# Mutational analysis of a nanobody against a ParE-like toxin domain

The binder covered a surface of the target that was rich in positive charge but interrupted by greasy patches. The target was a type II toxin-antitoxin system ParE-like toxin domain-containing protein from Bacillota; the binder was a nanobody. No protein described here was made or assayed: structures and binding effects alike are computed predictions.

Target sequence: MNRQVPLKLEILPRAKRFFKSIRRDKELSQKFQKQIKNLQLNPSLGTLKSGDLGGVFSMDIRHNKVEYELAYCVEQLEDGKILLIILAGTRENFYNELKTYMKTTTRLKRH

Starting nanobody sequence: QVQLVESGGGLVQPGGSLRLSCAASGFLIDTVVMGWYRQAPGKQRELVARFFSPRYTSYADSVKGRFTISGDNAKNTVYLQMNSLKPEDTAVYYCNAIDSLLPLIGGEGNYWGQGTQVTVSS

The two are predicted to dock like this:
């Protein structure tokens, strides 16, 4: 029986900036690292969004009384599926930022 | 600071068994991909086994069915159970830890232990 392999990982620029910004908080960074690793095995662990955010999943991460959000999707490429990290940040205004980012980034305008 | 410390190597006869341990500090093994590599003298380092917790493992074809990688999160330790050992398994075995995220953002996320010698000979 063939086992499902972990998805390859790609990160969009705004999410990359967020991860760089939290680099000195080792515990928060490790929480994101662990969740992303788990999502590479099972992207369905997050919540599938609807409406303007259709096709996008989100996941909550709580750290030191702050709620963080992680938005991602699975993209089918010619050589396989990837886990695409779209945006990460604090919950405040997150989904409005996500909607704007999805409208303006060329990577996410396909389809 | 990140540290990986291997133990359990030694001299064993063909057909014998060894269990290698890799104790990790400075990070939690369930946040990274753990693996075992080996390098014989004059040869390139090669992947032996990979543990993508909680449940995904993969093995080099040359060790499938004989070696088993596993993890113990409470001890923050990864193991390689090596059975039916052959002379061609003789090598220095290295523990490895790789973070999927940090290299993509310019950080260090690839760590190696010092290695432990496994020698299989009559």
């Amino acid at each position: 029986m063939n086992r499902q392999v972990p998805l390859k990982l790609e990160i969009l620029p705004r999410a990359k900036r967020f991860f760089k910004s939290i680099r000195r908080d080792k515990e928060l960074s490790q929480k994101f690292q662990k969740q992303i690793k788990n999502l590479q095995l099972n992207p369905s662990l997050g919540t599938l969004k609807s409406g303007d955010l259709g096709g996008v999943f989100s996941m909550d991460i709580r750290h030191n009384k702050v709620e963080y959000e992680l938005a991602y999707c699975v993209e089918q490429l010619e050589d396989g599926k990837i886990l695409l990290i779209i945006l990460a940040g604090t919950r405040e205004n997150f989904y409005n930022e996500l909607k704007t980012y999805m409208k303006t980034t060329t990577r996410l305008k396909r389809h | 600071q990140v540290q990986l410390v291997e133990s359990g190597g030694g001299l064993v006869q063909p057909g014998g068994s060894l269990r290698l341990s890799c104790a990790a500090s400075g990070f939690l093994i369930d946040t990274v991909v753990m693996g075992w590599y080996r390098q014989a003298p004059g040869k390139q380092r090669e992947l032996v086994a990979r543990f993508f917790s909680p449940r995904y493992t993969s093995y080099a074809d040359s060790v499938k069915g004989r070696f088993t990688i596993s993890g113990d999160n409470a001890k923050n330790t990864v193991y390689l159970q090596m059975n039916s050992l052959k002379p061609e398994d003789t090598a220095v075995y290295y523990c490895n830890a790789i973070d999927s995220l940090l290299p993509l953002i310019g950080g260090e996320g690839n760590y190696w232990g010092q290695g432990t010698q496994v020698t299989v000979s009559s």

Residues were numbered sequentially along each chain shown. The covered surface was mostly helical, running from Lys16 to Lys20 and from Lys26 to Leu41, with strand residues Leu9 and Ile11 and the loop residues Arg3 to Pro6 and Arg23 at its edges. Lysines and glutamines surrounded a hydrophobic area formed by Leu9, Ile11, Phe19 and Ile36.

In the starting model, CDR1 placed Asp30 against the target's Lys34. CDR2 laid Phe52 and Tyr56 near Pro6 and Leu41, and CDR3 brought Leu101, Leu104 and Ile105 to the hydrophobic area. This nanobody was the first parent sequence.

## Ile105Val with Gly106Val

Both mutations lay in CDR3. In the parent sequence, Ile105 rested against the target's Lys16, Phe19 and Lys20, while Gly106 had no lasting contact. The Ile105Val/Gly106Val variant's affinity for the target was predicted to have decreased, and the parent sequence was retained. The model gave no dependable pose, so the new contacts remained unknown. Valine's smaller side chain may have filled the space beside Phe19 less well, although the change at Gly106 could have contributed.

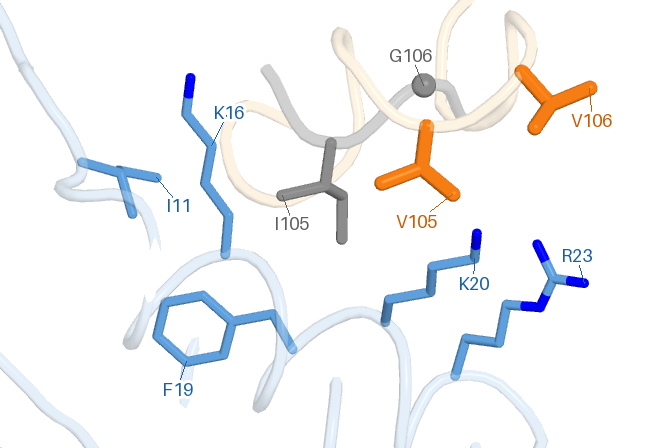
Ile105Val and Gly106Val in close-up, with the old side chains gray, the new ones orange, and target residues including Lys16, Phe19 and Lys20 blue. In every panel, a dashed line is a polar contact in that particular model; the text follows the consensus of the predictions, so the two can differ.

## Ile105Arg with Gly106Asp

The same two CDR3 positions were changed, this time to charged residues. Ile105 again began against Lys16, Phe19 and Lys20, and Gly106 was free of the target. Under Ile105Arg/Gly106Asp, binding to the target was predicted to be worse, so the parent sequence stood. No trustworthy arrangement of the new side chains emerged. Arginine probably suited this site poorly because it brought positive charge towards two lysines; the share due to Gly106Asp could not be separated.

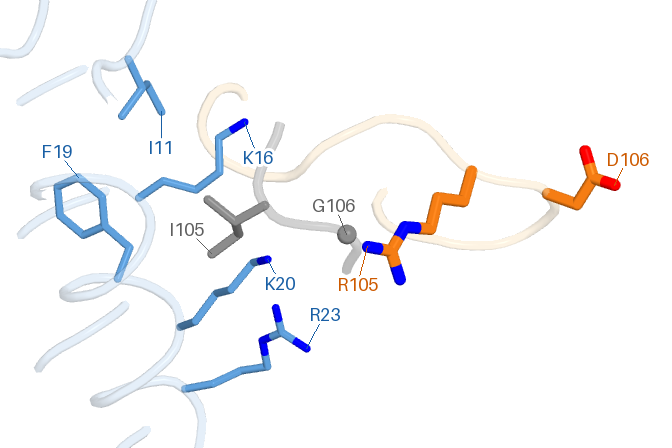
Ile105Arg and Gly106Asp, with the variant laid onto the parent pose near the target's Lys16, Phe19 and Lys20.

## Ser53Thr with Ile105Arg

Here Ile105Arg was paired with a CDR2 mutation. Ser53 hydrogen-bonded to the target's Lys37, partly through its own backbone, and Ile105 covered Lys16, Phe19 and Lys20. Ser53Thr together with Ile105Arg in the binder was predicted to weaken binding to the target, and neither mutation was carried forward. The variant's contacts could not be assigned with confidence. Charge repulsion at position 105 was again a plausible cause, but the effect of the slightly bulkier threonine was not isolated.

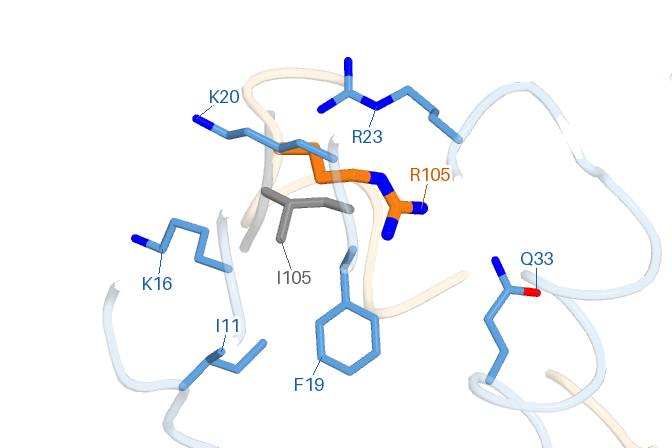
Ile105Arg, with the variant laid onto the parent pose near the target's Lys16, Phe19, Lys20 and Arg23.

## Asp30Ser with Asp99Glu

Asp30, in CDR1, formed a salt bridge with the target's Lys34 and a backbone hydrogen bond to Lys37. Asp99, in CDR3, lay against Gln33. The Asp30Ser/Asp99Glu variant's predicted affinity for the target decreased, leaving the parent sequence in place. Its interface was not resolved reliably. Serine carries no charge and could not have replaced the salt bridge, which probably mattered, though the longer acid at position 99 may also have had an effect.

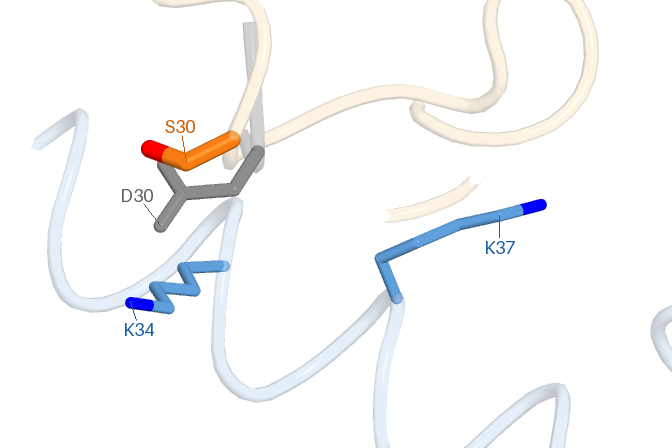
Asp30Ser in close-up, with the target's Lys34 and Lys37.

## Val32Ser with Leu101Ile

Val32, in CDR1, made only marginal contact with the target's Lys37. Leu101, in CDR3, was more deeply engaged, meeting Ile11, Phe19, Gln33 and Ile36. Under Val32Ser/Leu101Ile, binding to the target was predicted to be worse, and the parent sequence was kept. The modelled pose was too uncertain to show what replaced these contacts. Isoleucine kept the greasy character of leucine but not its shape, which may have disturbed the fit; Val32Ser also removed a hydrophobic side chain.

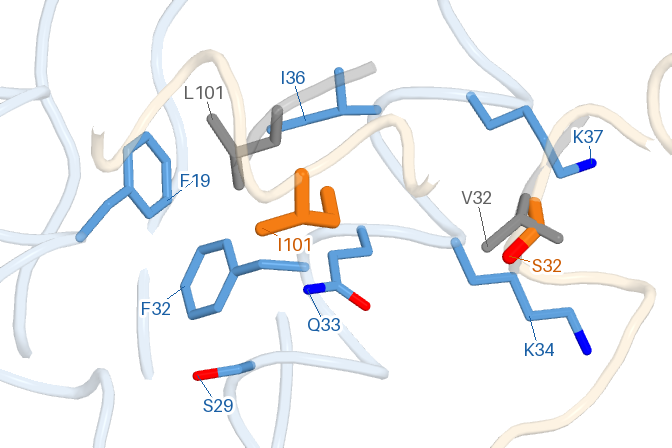
Val32Ser and Leu101Ile, with the variant laid onto the parent pose near target residues including Phe19, Gln33, Ile36 and Lys37.

## Ser100Pro with Pro103Ile

These mutations removed one proline from CDR3 and introduced another. Ser100 hydrogen-bonded to the target's Gln40, whereas Pro103 had no stable contact. Ser100Pro with Pro103Ile in the binder was predicted to weaken binding to the target; the parent sequence continued unchanged. No firm contacts could be read for either new residue. Proline lacks serine's hydroxyl group, so loss of the bond to Gln40 was a likely contributor, but the two mutations were not tested apart.

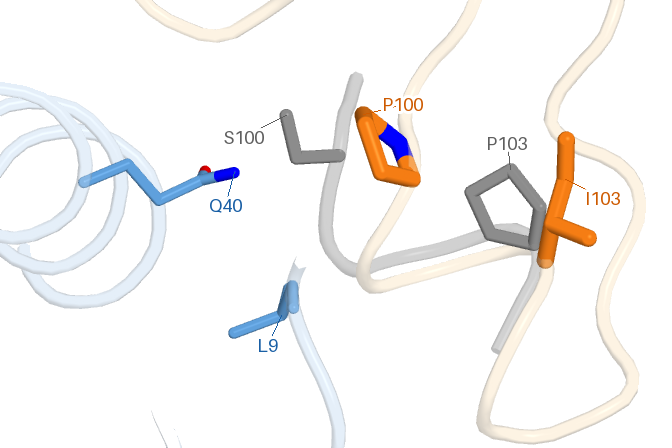
Ser100Pro and Pro103Ile in close-up, with the target's Leu9 and Gln40.

## Phe27His with Asp30Ser

Both mutations fell in CDR1. Phe27 only grazed the target's Gln30, while Asp30 held its salt bridge with Lys34 and its backbone hydrogen bond to Lys37. The Phe27His/Asp30Ser variant's affinity for the target was predicted to have decreased, and the parent sequence was not replaced. The new interface remained unclear. Loss of the negative charge opposite Lys34 again offered a reasonable explanation, with an unknown contribution from histidine.

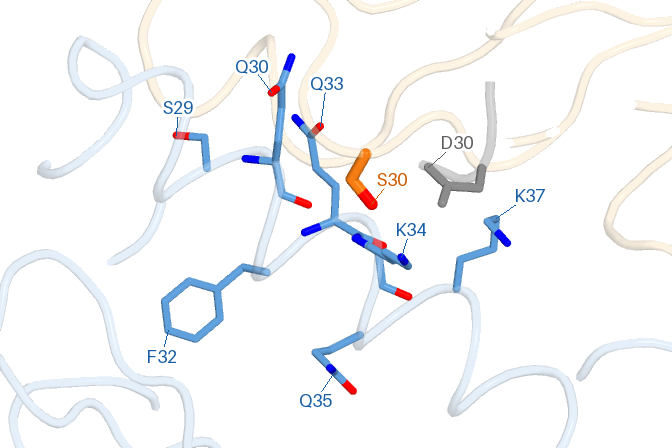
Asp30Ser, with the variant laid onto the parent pose near target residues including Gln30, Lys34 and Lys37.

## Tyr56Trp with Leu101Ile

Tyr56, in CDR2, touched the target's Gln4, Val5, Pro6 and Leu41; Leu101, in CDR3, occupied the area around Phe19 and Ile36. Under Tyr56Trp/Leu101Ile, the prediction was for worse binding to the target, and both mutations were set aside. The contacts made by the replacements could not be established. Tryptophan preserved aromaticity but was bulkier, and may have fitted the loop less well. Leu101Ile was an equally possible source of the loss.

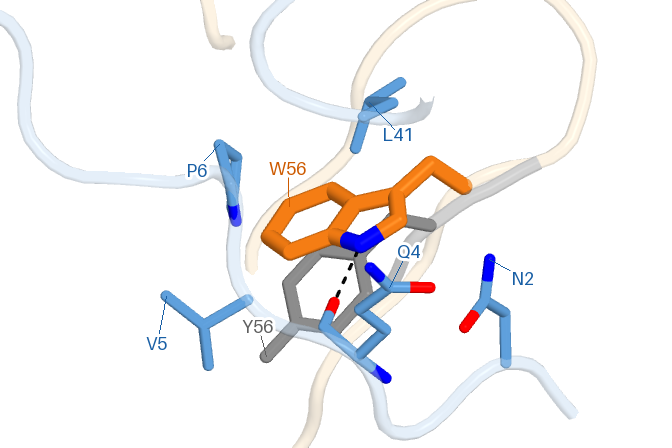
Tyr56Trp in close-up, with target residues including Gln4, Val5, Pro6 and Leu41.

## Ser100Arg with Leu101Asn

Two neighbouring CDR3 residues were exchanged. Ser100 hydrogen-bonded to the target's Gln40, and Leu101 met Ile11, Phe19, Gln33 and Ile36. Ser100Arg with Leu101Asn in the binder was predicted to weaken binding to the target, so the parent sequence remained. No pose was secure enough to describe the altered contacts. Polar asparagine was a poor chemical match for the hydrophobic area, and arginine added positive charge facing a lysine-rich surface; either could have caused the loss.

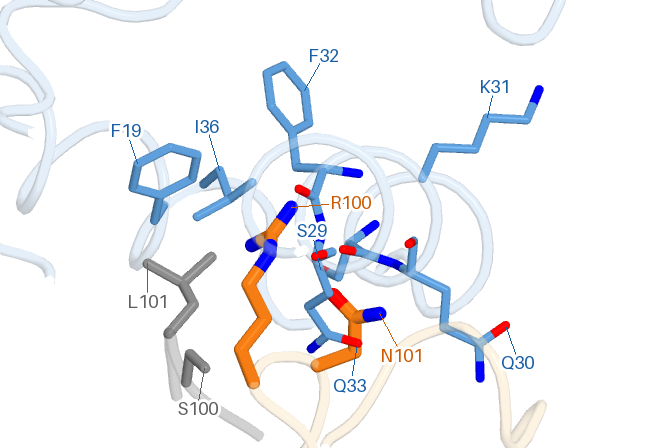
Ser100Arg and Leu101Asn, with the variant laid onto the parent pose near target residues including Phe19, Gln33 and Ile36.

## Leu104Ile

This single mutation in CDR3 altered a residue that lay against the target's strand residues Leu9 and Ile11. The Leu104Ile variant's affinity for the target was predicted to have decreased, and leucine was retained. The new contacts were not defined reliably. Because the two side chains match in size and polarity, a difference in shape was the most that could be inferred.

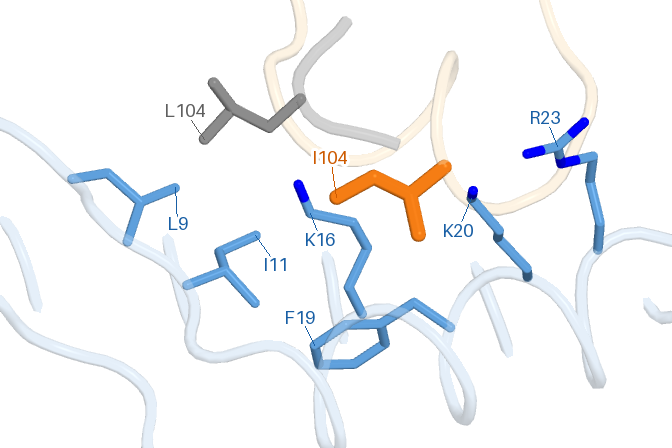
Leu104Ile, with the variant laid onto the parent pose near target residues including Leu9, Ile11 and Lys16.

## Tyr56Ser

Tyr56 was now changed alone. In the parent sequence, its aromatic ring covered the target's Gln4, Val5, Pro6 and Leu41 from CDR2. Under Tyr56Ser, binding to the target was predicted to be worse, and the parent sequence was kept. The model did not settle on a credible set of contacts for serine. Its small, polar side chain probably could not replace the broad surface supplied by tyrosine.

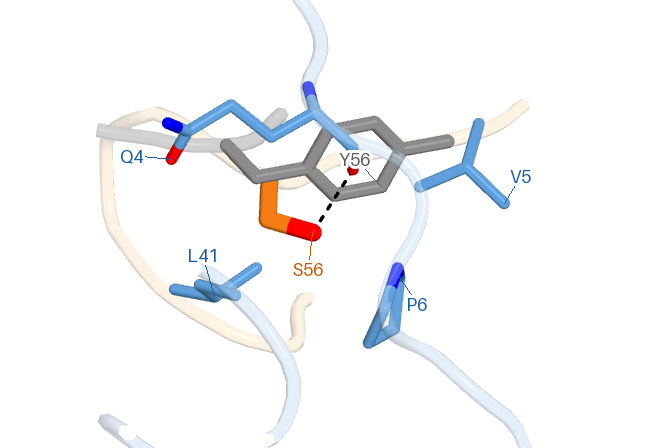
Tyr56Ser in close-up, with the target's Gln4, Val5, Pro6 and Leu41.

## Leu101Val

Leu101 was also examined alone. It contacted the target's Ile11, Phe19, Gln33 and Ile36 from CDR3. Leu101Val in the binder was predicted to weaken binding to the target, and was not carried forward. How valine sat in the interface could not be determined. Being smaller, it probably covered less of the hydrophobic area.

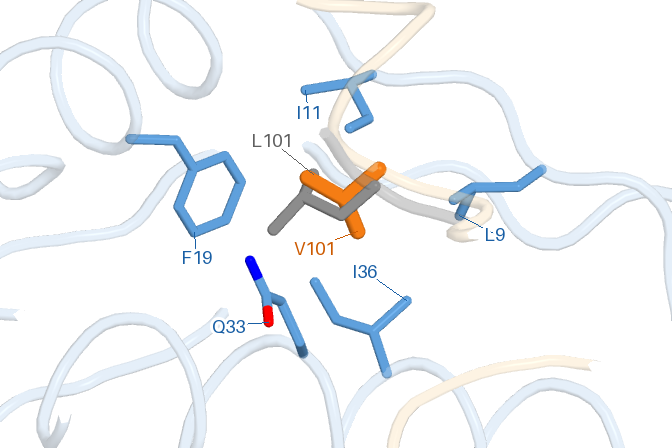
Leu101Val in close-up, with the target's Leu9, Ile11, Phe19, Gln33 and Ile36.

## Arg55Ser

Arg55 lay in CDR2 and had no steady contact with the target. The Arg55Ser variant's affinity for the target was predicted to have increased by a large margin, and this variant became the new parent sequence. Ser55 itself only brushed Arg3 and Leu41. Elsewhere, Val32 and Phe52 gained backbone hydrogen bonds to Lys37 and Leu101 reached Leu9, while Phe52 left Gln40 and Ser53 lost its backbone bond to Lys37. Removing a positive charge from a binder facing a positively charged surface probably reduced repulsion.

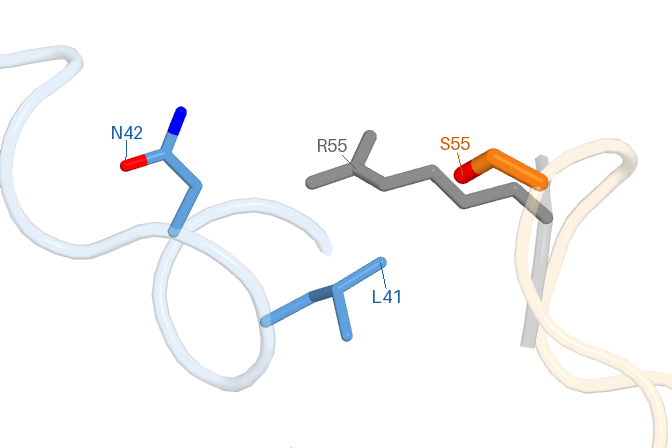
Arg55Ser in close-up, with the target's Leu41 and Asn42.

## Ser55Glu with Ile105Gln

In the new parent sequence, Ser55 lightly touched the target's Arg3 and Leu41. Ile105 met Lys16, Phe19, Lys20 and Arg23, and hydrogen-bonded to Arg23 through its backbone. Under Ser55Glu/Ile105Gln, binding to the target was predicted to be far worse, and the parent sequence was retained. Glu55 made slight contact with Arg3 and Gln4. The Gln105 side chain hydrogen-bonded to the backbone of Phe19 and to Ser29, but its contacts with Lys16 and Lys20 were gone, as was Ser100's bond to Gln40. Replacing a greasy residue with a polar one was a likely factor, but the pair was not separated.

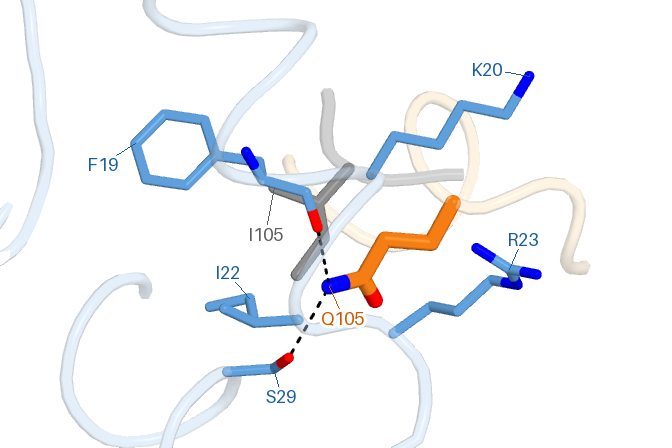
Ile105Gln, with the parent binder laid onto the variant pose near the target's Phe19, Lys20, Arg23 and Ser29.

## Asp99Asn with Ser100Glu

These adjacent CDR3 residues both faced glutamines: Asp99 hydrogen-bonded to the target's Gln33 and Ser100 to Gln40, with Ser100 also touching Leu9. Asp99Asn with Ser100Glu in the binder was predicted to strengthen binding to the target, and the pair was carried into the parent sequence. Asn99 and Glu100 kept the two hydrogen bonds, and Phe52 regained Gln40, although Asp30 and Ile105 lost backbone bonds to Lys37 and Arg23. Glutamate's negative charge may have suited the positively charged surroundings; the mutations' separate effects were unknown.

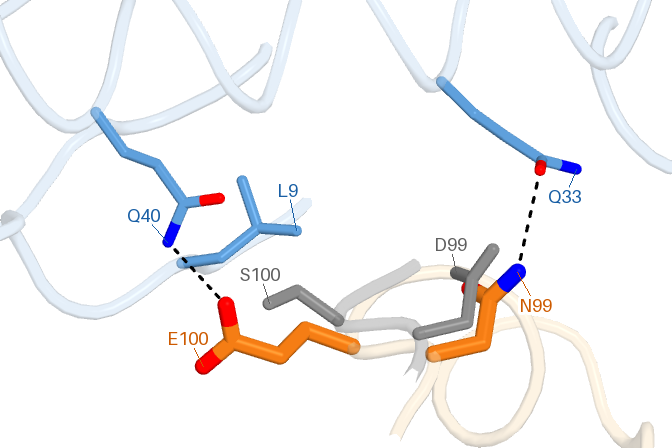
Asp99Asn and Ser100Glu in close-up, with the target's Leu9, Gln33 and Gln40.

## Leu28Ile with Tyr59Phe

Leu28, in CDR1, lay against the target's Gln30 and made a backbone hydrogen bond to it. Tyr59, just beyond Tyr56, had no steady contact. The Leu28Ile/Tyr59Phe variant's predicted affinity for the target was essentially maintained, and the parent sequence was left as it was. Ile28 kept both interactions, Phe59 stayed clear of the target, and Asp30 regained its backbone bond to Lys37. The similar size and greasiness of leucine and isoleucine were consistent with this small effect.

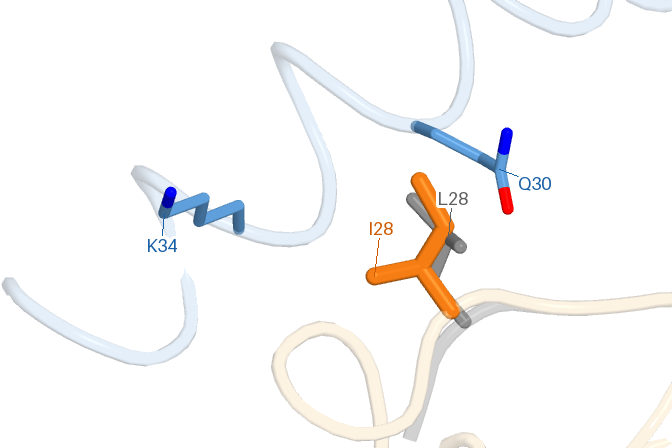
Leu28Ile in close-up, with the target's Gln30 and Lys34.

## Asp30Asn with Phe52Leu

Asp30 held its salt bridge with the target's Lys34, while Phe52, in CDR2, covered Pro6, Lys37, Gln40 and Leu41 and made a backbone hydrogen bond to Lys37. Under Asp30Asn/Phe52Leu, binding to the target was predicted to be worse, and neither mutation was kept. Asn30 still touched Lys34 and gained a backbone bond to Lys37, but the salt bridge was lost. Leu52 kept its backbone bond, Pro6 and Leu41, but not the side-chain contacts with Lys37 and Gln40. Loss of charge and of aromatic surface were both plausible causes.

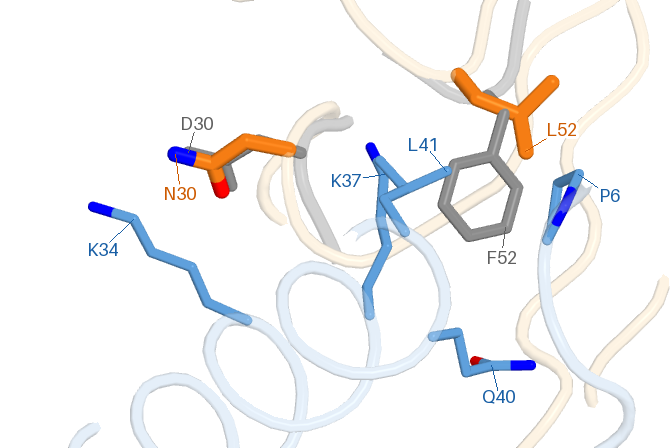
Asp30Asn and Phe52Leu in close-up, with the target's Pro6, Lys34, Lys37, Gln40 and Leu41.

## Pro103Ile with Gly107Leu

Neither Pro103 nor Gly107, both in CDR3, had a steady contact with the target. Pro103Ile with Gly107Leu in the binder was predicted to strengthen binding to the target, and both mutations entered the parent sequence. Ile103 remained without contact, whereas Leu107 lay against Arg23. Asp30 and Leu104 gained backbone hydrogen bonds to Lys37 and Lys16, while Tyr56 lost Leu41. The added side chain at position 107 probably helped by covering part of Arg23, but a contribution from Ile103 could not be excluded.

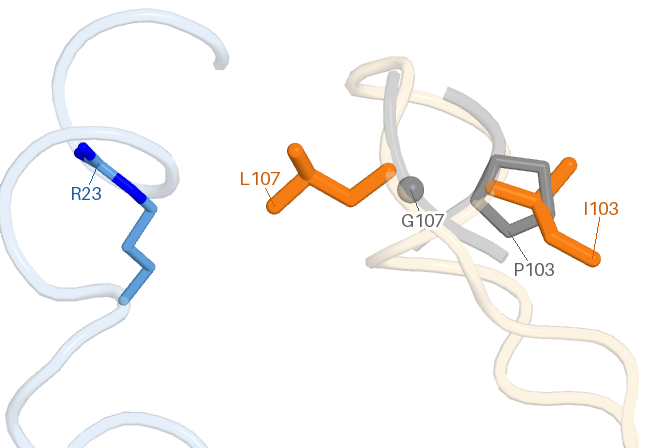
Pro103Ile and Gly107Leu in close-up, with the target's Arg23.

## Phe52Ala with Leu101Tyr

Phe52 again covered the target's Pro6, Lys37, Gln40 and Leu41, with a backbone bond to Lys37; Leu101 met Phe19, Gln33 and Ile36. The Phe52Ala/Leu101Tyr variant's affinity for the target was predicted to have decreased, so the parent sequence stood. Ala52 retained only the backbone bond. Tyr101 touched the same three residues as leucine, and Glu100's side chain bonded to the backbone of Leu9, but Gly26 and Leu28 lost backbone bonds and Thr31 lost Gln30. The missing aromatic surface at position 52 was the clearest likely cause, though not an isolated one.

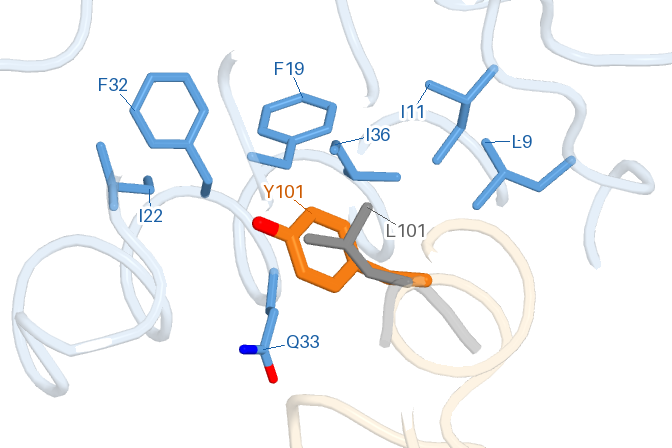
Leu101Tyr in close-up, with target residues including Phe19, Gln33 and Ile36.

## The final nanobody

The best design overall was the parent sequence carrying Arg55Ser, Asp99Asn, Ser100Glu, Pro103Ile and Gly107Leu. Its affinity was predicted to be far higher than that of the starting nanobody, with a confidently modelled interface.

Final nanobody sequence: QVQLVESGGGLVQPGGSLRLSCAASGFLIDTVVMGWYRQAPGKQRELVARFFSPSYTSYADSVKGRFTISGDNAKNTVYLQMNSLKPEDTAVYYCNAINELLILIGLEGNYWGQGTQVTVSS

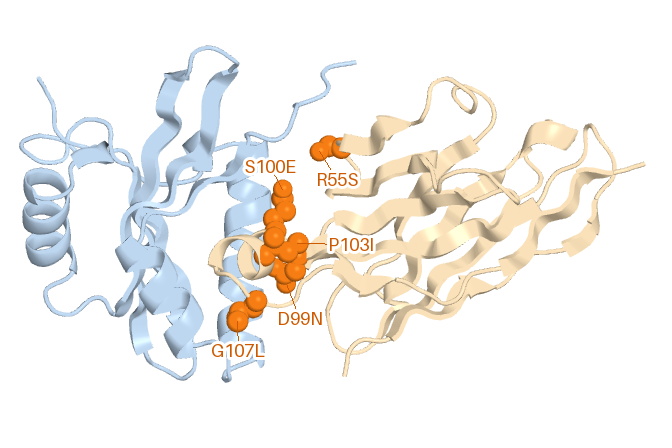
The whole final complex, with the target pale blue, the binder pale orange, and the side chains that differ from the start shown as orange spheres.

## What this target wanted from a binder

The predictions favored a greasy CDR3 centre. Leucine was preferred at position 101, where valine alone was predicted to be worse and isoleucine, asparagine and tyrosine each appeared in weaker pairs. Leucine was also preferred to isoleucine at 104. Every replacement of Ile105 accompanied a predicted loss, always beside another mutation, so its importance was likely rather than proven.

Around this centre, charge mattered. An acid at position 30 suited the target's Lys34, as serine and asparagine both appeared only in weaker variants. Removing Arg55 gave a large predicted gain on its own, yet the poor result of the Ser55Glu pair gave no support for adding an acid there. At position 100, glutamate belonged to a favorable pair, while proline and arginine belonged to unfavorable ones.

Aromatic residues were favored in CDR2: tyrosine at 56, where serine alone was predicted to be worse, and, less certainly, phenylalanine at 52. Leucine at 107 offered a plausible contact with Arg23, but its benefit was not separated from that of Ile103, and Pro103Ile had also appeared in a weaker pair. The predictions therefore advised against unneeded positive charge facing the lysines, and against small or polar substitutes at the hydrophobic contact positions.